Substitutions in a nanobody directed at a virion structural protein

The nanobody covers a surface of the target, a virion structural protein, where a helix with exposed aromatic and aliphatic side chains lies beside an acidic loop and strand. All structures and effects on binding described here are inferred by computation, not observed.

Target sequence: MILRQLGSNQTELSLNNGNSIFFSYETPVAGFDAEDGFFKTETYYSKTTSRHINQYFKHVDENDINVVPDEYIVALVNHDVK

Starting nanobody: QLQLVESGGGLVQAGGSLRLSCTASGFTNRMGWFRQGPGKEREFVASISYLGYSINYADSVKGRFTISRDNAKNTLYLQMNSLKSEDTAVYYCAAIQYYRPIPPSSELAYDYWGKGTRVTVSS

Numbering is sequential along each chain and follows no antibody scheme. Substitutions are always in the nanobody, and the residues they contact are the target's. Each variant is compared with the parent, the best design so far, which is kept unless a replacement is stated.

F27Y+Y99F alters nanobody Phe27, which lies against target helix residues Glu71, Tyr72 and Ala75, and Tyr99, which touches Asn17, Glu35 and Leu76. By the model, this variant is about as likely to bind as the parent. Tyr27 keeps the same partners, while Phe99 loses Leu76 and gains a backbone hydrogen bond to His79. Neither hydroxyl appears decisive.

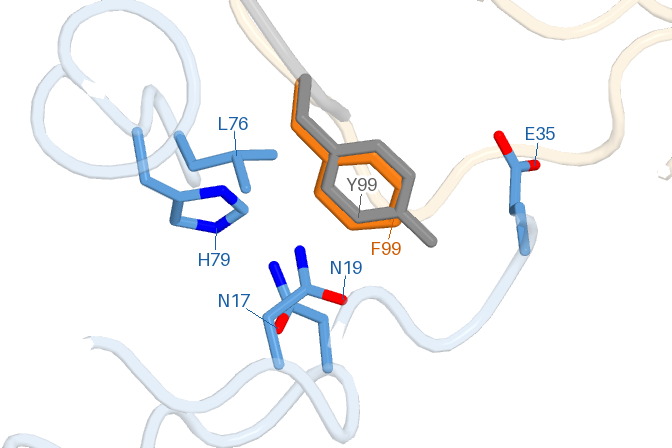
Y99F near target Asn17, Glu35, Leu76 and His79, with the old side chain gray, the new one orange and target residues blue. In every panel, a dashed line is a polar contact in that particular model; the text follows the consensus of the predictions, so the two can differ.

In S49N+Y98W, the nanobody gives up Ser49, which touches Glu35 and hydrogen-bonds to Asp36, and Tyr98, which rests on Ala75 and Asn78. The model finds binding less likely and cannot place the variant reliably. Both replacements are larger, so crowding at either site is plausible.

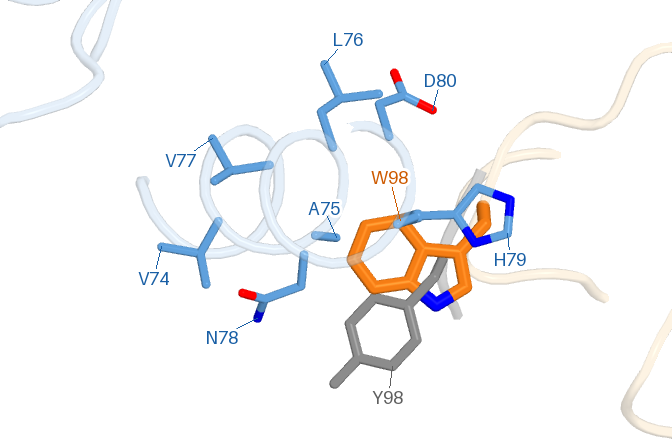
Y98W beside target Ala75, Asn78 and Asp80.

S49D+S54P replaces two nanobody serines that touch Glu35, the first also bonded to Asp36. This variant is predicted to be far less likely to bind, and its position is uncertain. Aspartate may be repelled by the acidic pair, and proline may distort the nanobody loop.

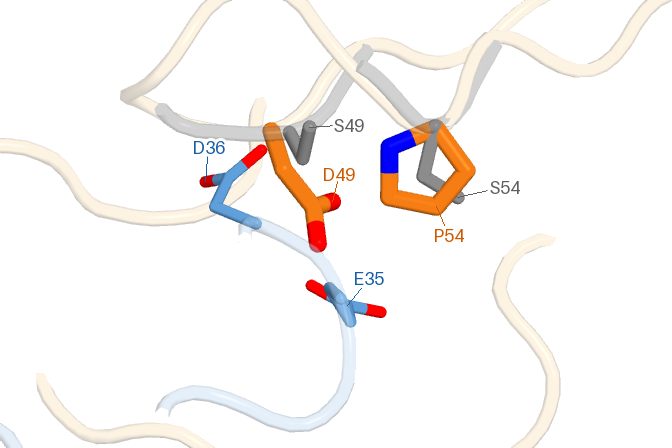
S49D+S54P, laid onto the parent's pose, near target Glu35 and Asp36.

N29V+R100P changes nanobody Asn29, which grazes Leu76, and Arg100, which has no stable partner. The modelled likelihood of binding is essentially unchanged. Val29 only brushes Ala75, as Pro100 does His79, suggesting that neither adds much. Elsewhere, nanobody Tyr50 gains a backbone hydrogen bond to Asp36 and Tyr99 leaves Asn17.

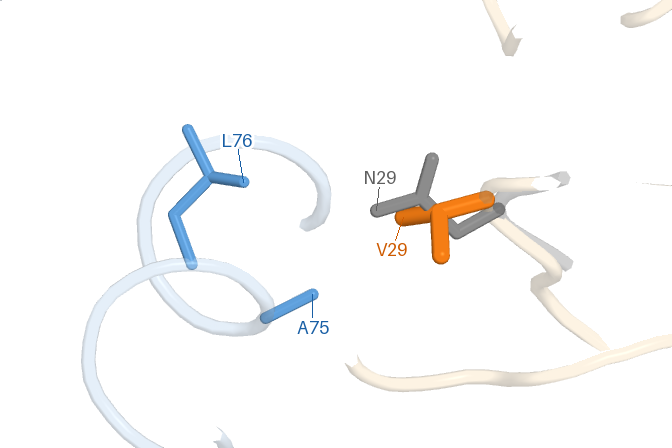
N29V near target Ala75 and Leu76.

L51R+Y98D removes the nanobody's Tyr98 ring from Ala75 and Asn78 and replaces Leu51, which sits against Asp36, Asn66 and Val68 with its backbone bonded to Asp36. Binding becomes less likely by the model, and no dependable arrangement emerges. Charged groups may be poor replacements for nonpolar packing at one or both sites.

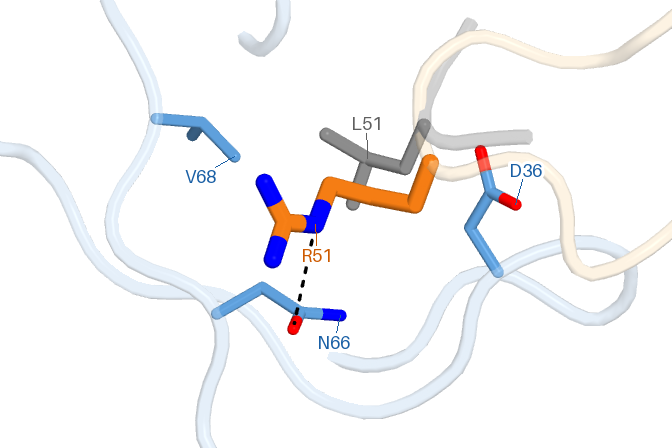
L51R beside target Asp36, Asn66 and Val68.

Y98T+Y99H shrinks adjacent nanobody tyrosines, the first touching Ala75 and Asn78, the second Asn17, Glu35 and Leu76. The model rates the variant about as likely to bind as the parent. Thr98 contacts His79 and His99 retains only Glu35, so neither tyrosine seems essential in this parent.

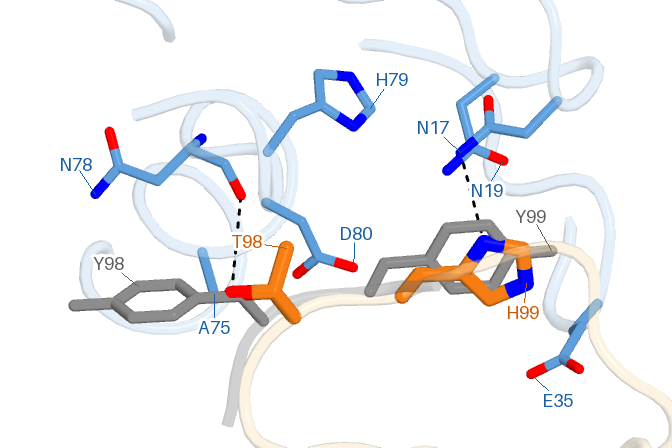
Y98T+Y99H among target Asn17, Glu35, Ala75, Asn78 and His79.

P101D replaces a nanobody proline that makes no lasting contact with the target. The variant is more likely to bind, by the model, and becomes the parent. Asp101 has no stable partner either, so direct contacts do not explain the gain. A change in the shape or flexibility of its loop is one possibility.

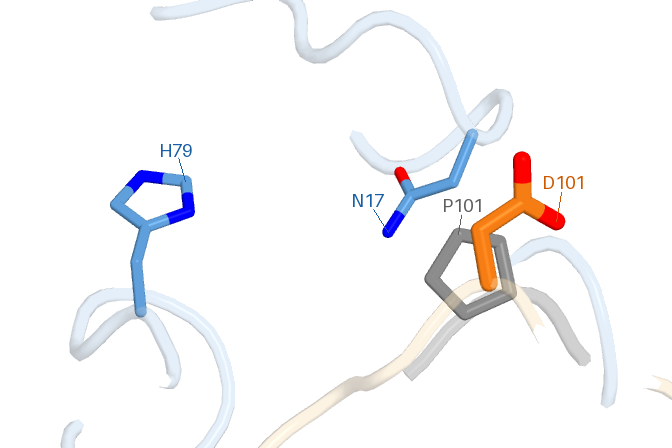
P101D with target Asn17 and His79.

Y50I+D111I alters nanobody Tyr50, whose ring lies on Pro69 and Tyr72 while its backbone bonds to Asp36, and Asp111, which lacks a steady partner. Predicted binding is far less likely, with no reliable placement. Isoleucine may fail to cover the surface that the ring does, although the loss of Asp111 could also contribute.

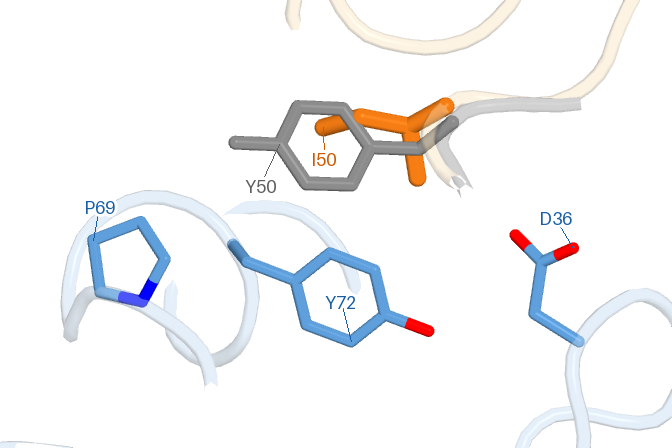
Y50I beside target Asp36, Pro69 and Tyr72.

Y53G+R100T replaces nanobody Tyr53, which touches Asp36, bonds to it through the backbone and hydrogen-bonds to Asn66, and Arg100, which in this parent forms a salt bridge with Asp80. The model judges the variant more likely to bind, and both substitutions are carried forward. Gly53 keeps the backbone bond, and Thr100 hydrogen-bonds to the backbone of Asp80. Nanobody Tyr98 also reaches Asp80, and Asp111 gains a salt bridge with Lys82. Closer engagement of the target's C-terminal loop may account for the gain, but neither substitution is tested alone.

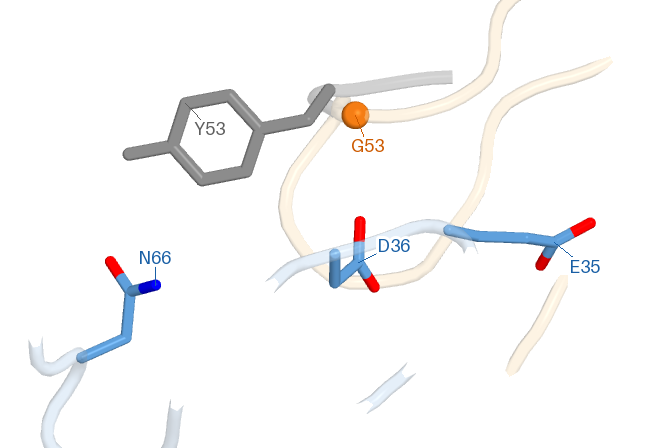
Y53G near target Glu35, Asp36 and Asn66.

G53R+T100P changes the same two nanobody positions, now hydrogen-bonded to Asp36 and Asp80 respectively. By the model, the result is far less likely to bind. Arg53 keeps the backbone bond, packs against Asp36 and bonds to Asn66, whereas Pro100 loses contact with the target. Proline was tolerated here in an earlier parent, so any cost may lie in removing the bond that Thr100 supplies. Bulk at position 53 may also be unfavorable.

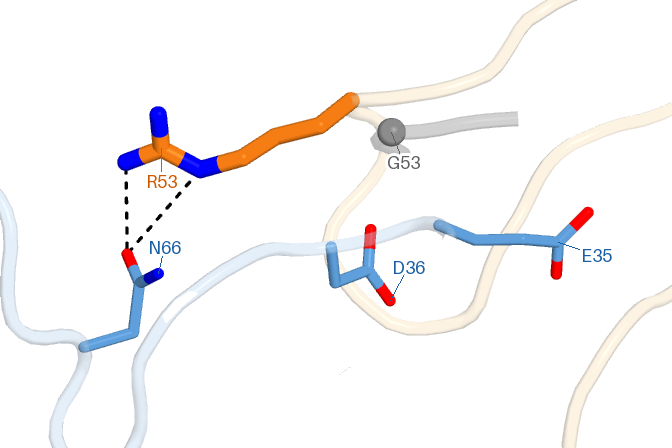
G53R near target Glu35, Asp36 and Asn66.

N29Y+Y98L exchanges nanobody Asn29, now just brushing Ala75, and Tyr98, which contacts Ala75, Asn78 and Asp80. This variant is far more likely to bind in the model and becomes the parent. Tyr29 lies across Tyr72, Ala75 and Leu76 and hydrogen-bonds to Asp33. Leu98 keeps all three partners, and the backbone of nanobody Leu108 gains a bond to Lys82. A ring with a polar tip seems well suited to a nonpolar helix face bordered by an aspartate, though Leu98 may share the credit.

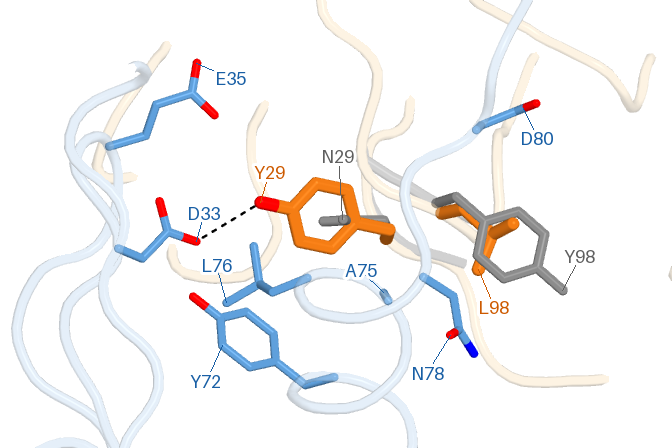
N29Y+Y98L among target Asp33, Tyr72, Ala75, Leu76, Asn78 and Asp80.

Y50F+Y110D removes the hydroxyl of nanobody Tyr50, which contacts Asp36, Pro69 and Tyr72, and replaces Tyr110, which grazes Lys82. The computed likelihood of binding falls sharply. Phe50 preserves the old contacts, but Asp110 has none that persist. Nanobody Tyr29 loses Ala75, Leu98 loses Asp80, and Tyr99 loses a backbone bond with Ala75. These scattered losses suggest that Tyr110 supports the binding loops, without excluding a role for the Tyr50 hydroxyl.

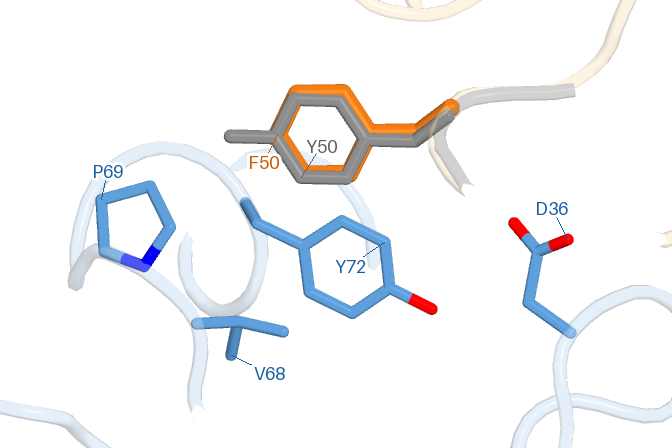
Y50F beside target Asp36, Pro69 and Tyr72.

I102Y places a ring where nanobody Ile102 rests against Lys82. The model sees the variant as about equally likely to bind. Tyr102 keeps that contact and adds a hydrogen bond to the Lys82 backbone, while nanobody Ser49 regains Glu35. A bond at the target's chain end may be worth little in competition with water.

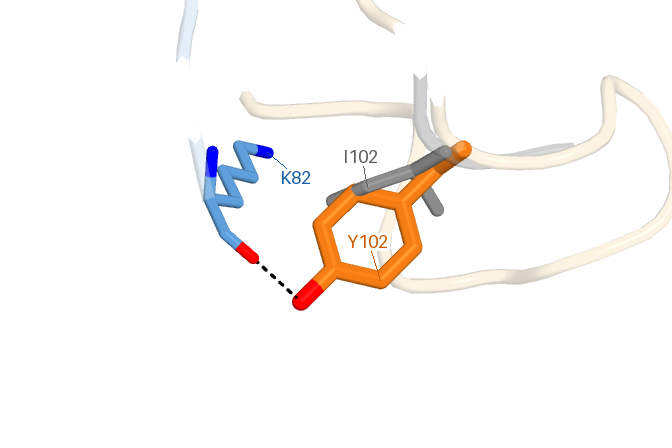
I102Y beside target Lys82.

Q97V changes nanobody Gln97, which only skims Ala75. Binding is predicted to be about as likely as before. Val97 is similarly peripheral, and the nanobody's loss of two contacts, Phe27 with Ala75 and Leu108 with Lys82, has no evident cost.

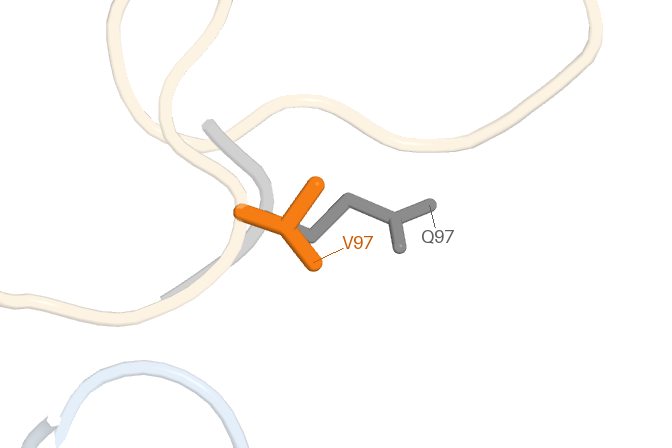
Q97V, with no target residue close enough to be drawn.

F27N+G53H replaces nanobody Phe27, now spanning Pro69, Glu71, Tyr72 and Ala75, and Gly53, whose backbone bonds to Asp36. The variant is far less likely to bind, by the model. Asn27 reaches only Glu71, while His53 adds packing and another hydrogen bond at Asp36. Lost coverage of the helix is a likely cause, though a larger residue at position 53 may contribute.

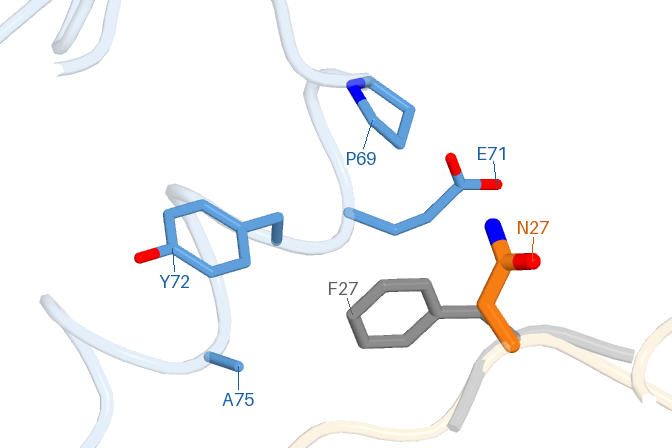
F27N beside target Pro69, Glu71, Tyr72 and Ala75.

Y99F, this time alone, alters a nanobody tyrosine that touches Asn17, Leu76 and His79 and makes backbone-to-backbone hydrogen bonds with Ala75 and Asp80. The modelled chance of binding hardly moves. Phe99 retains all of these, and nanobody Leu98 gains His79, so the hydroxyl again appears dispensable.

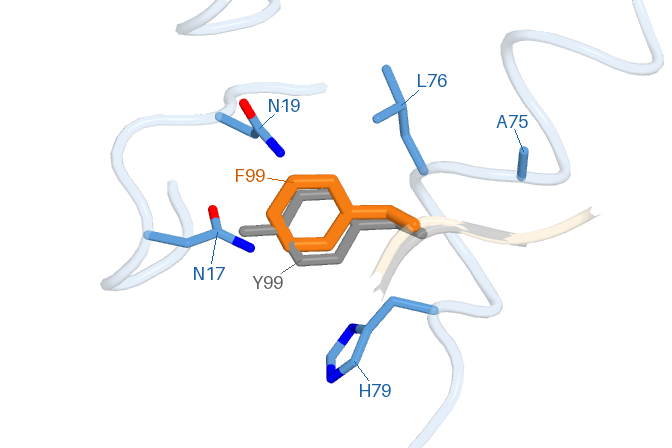
Y99F among target Asn17, Ala75, Leu76 and His79.

S49G+D111Y replaces nanobody Ser49, hydrogen-bonded to Asp36, and Asp111, which pairs with Lys82 but sits near the like-charged Asp80. The model makes binding far less likely. Tyr111 packs against and bonds to Asp80, but the salt bridge is gone, and Gly49 has no stable partner. Nanobody Tyr50 and Leu51 lose their backbone bonds to Asp36, Leu51 meets Tyr72, and Phe27 leaves Ala75. Either the disrupted Asp36 network or the lost charge pair could be responsible.

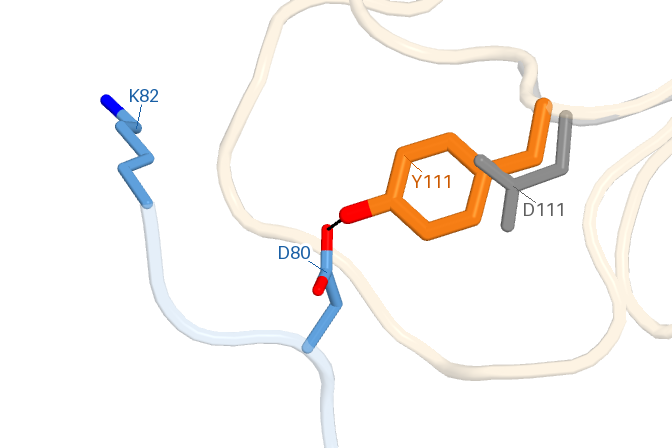
D111Y near target Asp80 and Lys82.

F27R puts a flexible, positive side chain in place of the nanobody ring covering Pro69, Glu71, Tyr72 and Ala75. This variant is predicted to be far less likely to bind. Arg27 touches only Glu71, and nanobody Tyr50 loses Pro69. Despite the nearby glutamate, this site appears to need a ring's broad packing more than an opposite charge.

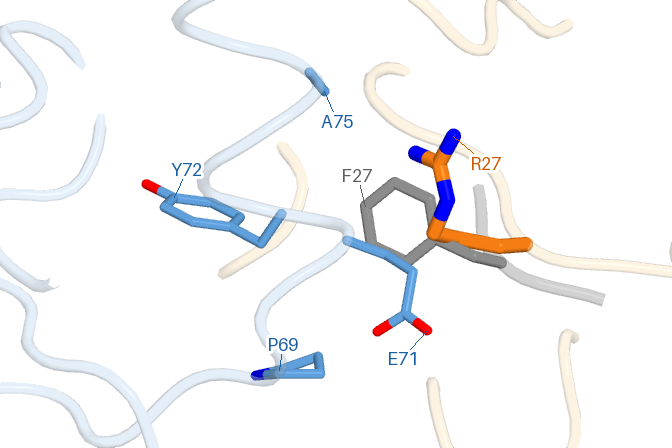
F27R beside target Pro69, Glu71, Tyr72 and Ala75.

The best design carries N29Y+Y53G+Y98L+R100T+P101D. By the model, it is far more likely to bind than the starting nanobody, and its interface is predicted with confidence.

Final nanobody: QLQLVESGGGLVQAGGSLRLSCTASGFTYRMGWFRQGPGKEREFVASISYLGGSINYADSVKGRFTISRDNAKNTLYLQMNSLKSEDTAVYYCAAIQLYTDIPPSSELAYDYWGKGTRVTVSS

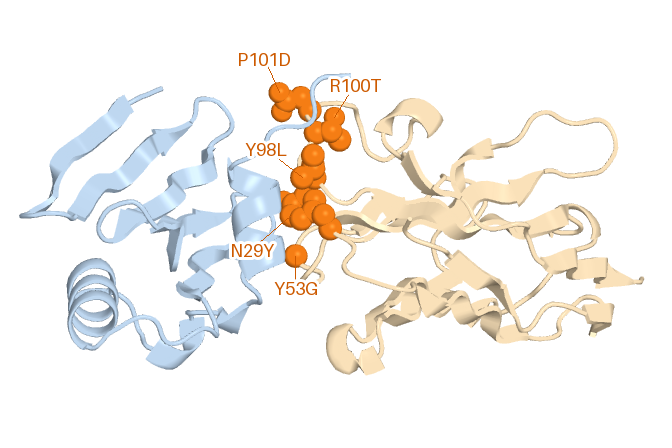
The final complex, with the target pale blue, the nanobody pale orange and side chains that differ from the start as orange spheres.

The predictions favor aromatic nanobody residues at positions 27, 29 and 50, covering target Pro69 and the helix face around Tyr72, with tyrosine at 29 also reaching Asp33. At the acidic patch, they favor a small hydrogen-bond donor at nanobody position 49 and a loop that presents the backbones of 50, 51 and 53 to Asp36, with leucine at 51 and glycine at 53 in the best design. Nanobody Arg30 and Ser54 engage the neighboring Glu35. Toward the target's C-terminus, the favored nanobody combines Leu98, tyrosine or phenylalanine at 99, Thr100 bonded to Asp80, and Asp111 paired with Lys82. Asp101, and possibly Tyr110, appear to help indirectly.

The clearest substitution to avoid is arginine at nanobody position 27. Paired substitutions also argue, less directly, against asparagine at 27, replacing Ser49 or Tyr50, charge at 51 or 98, bulk at 53, proline at 54, and removing Thr100, Tyr110 or Asp111. Added contacts at the rim, as at position 102, do not necessarily make predicted binding more likely.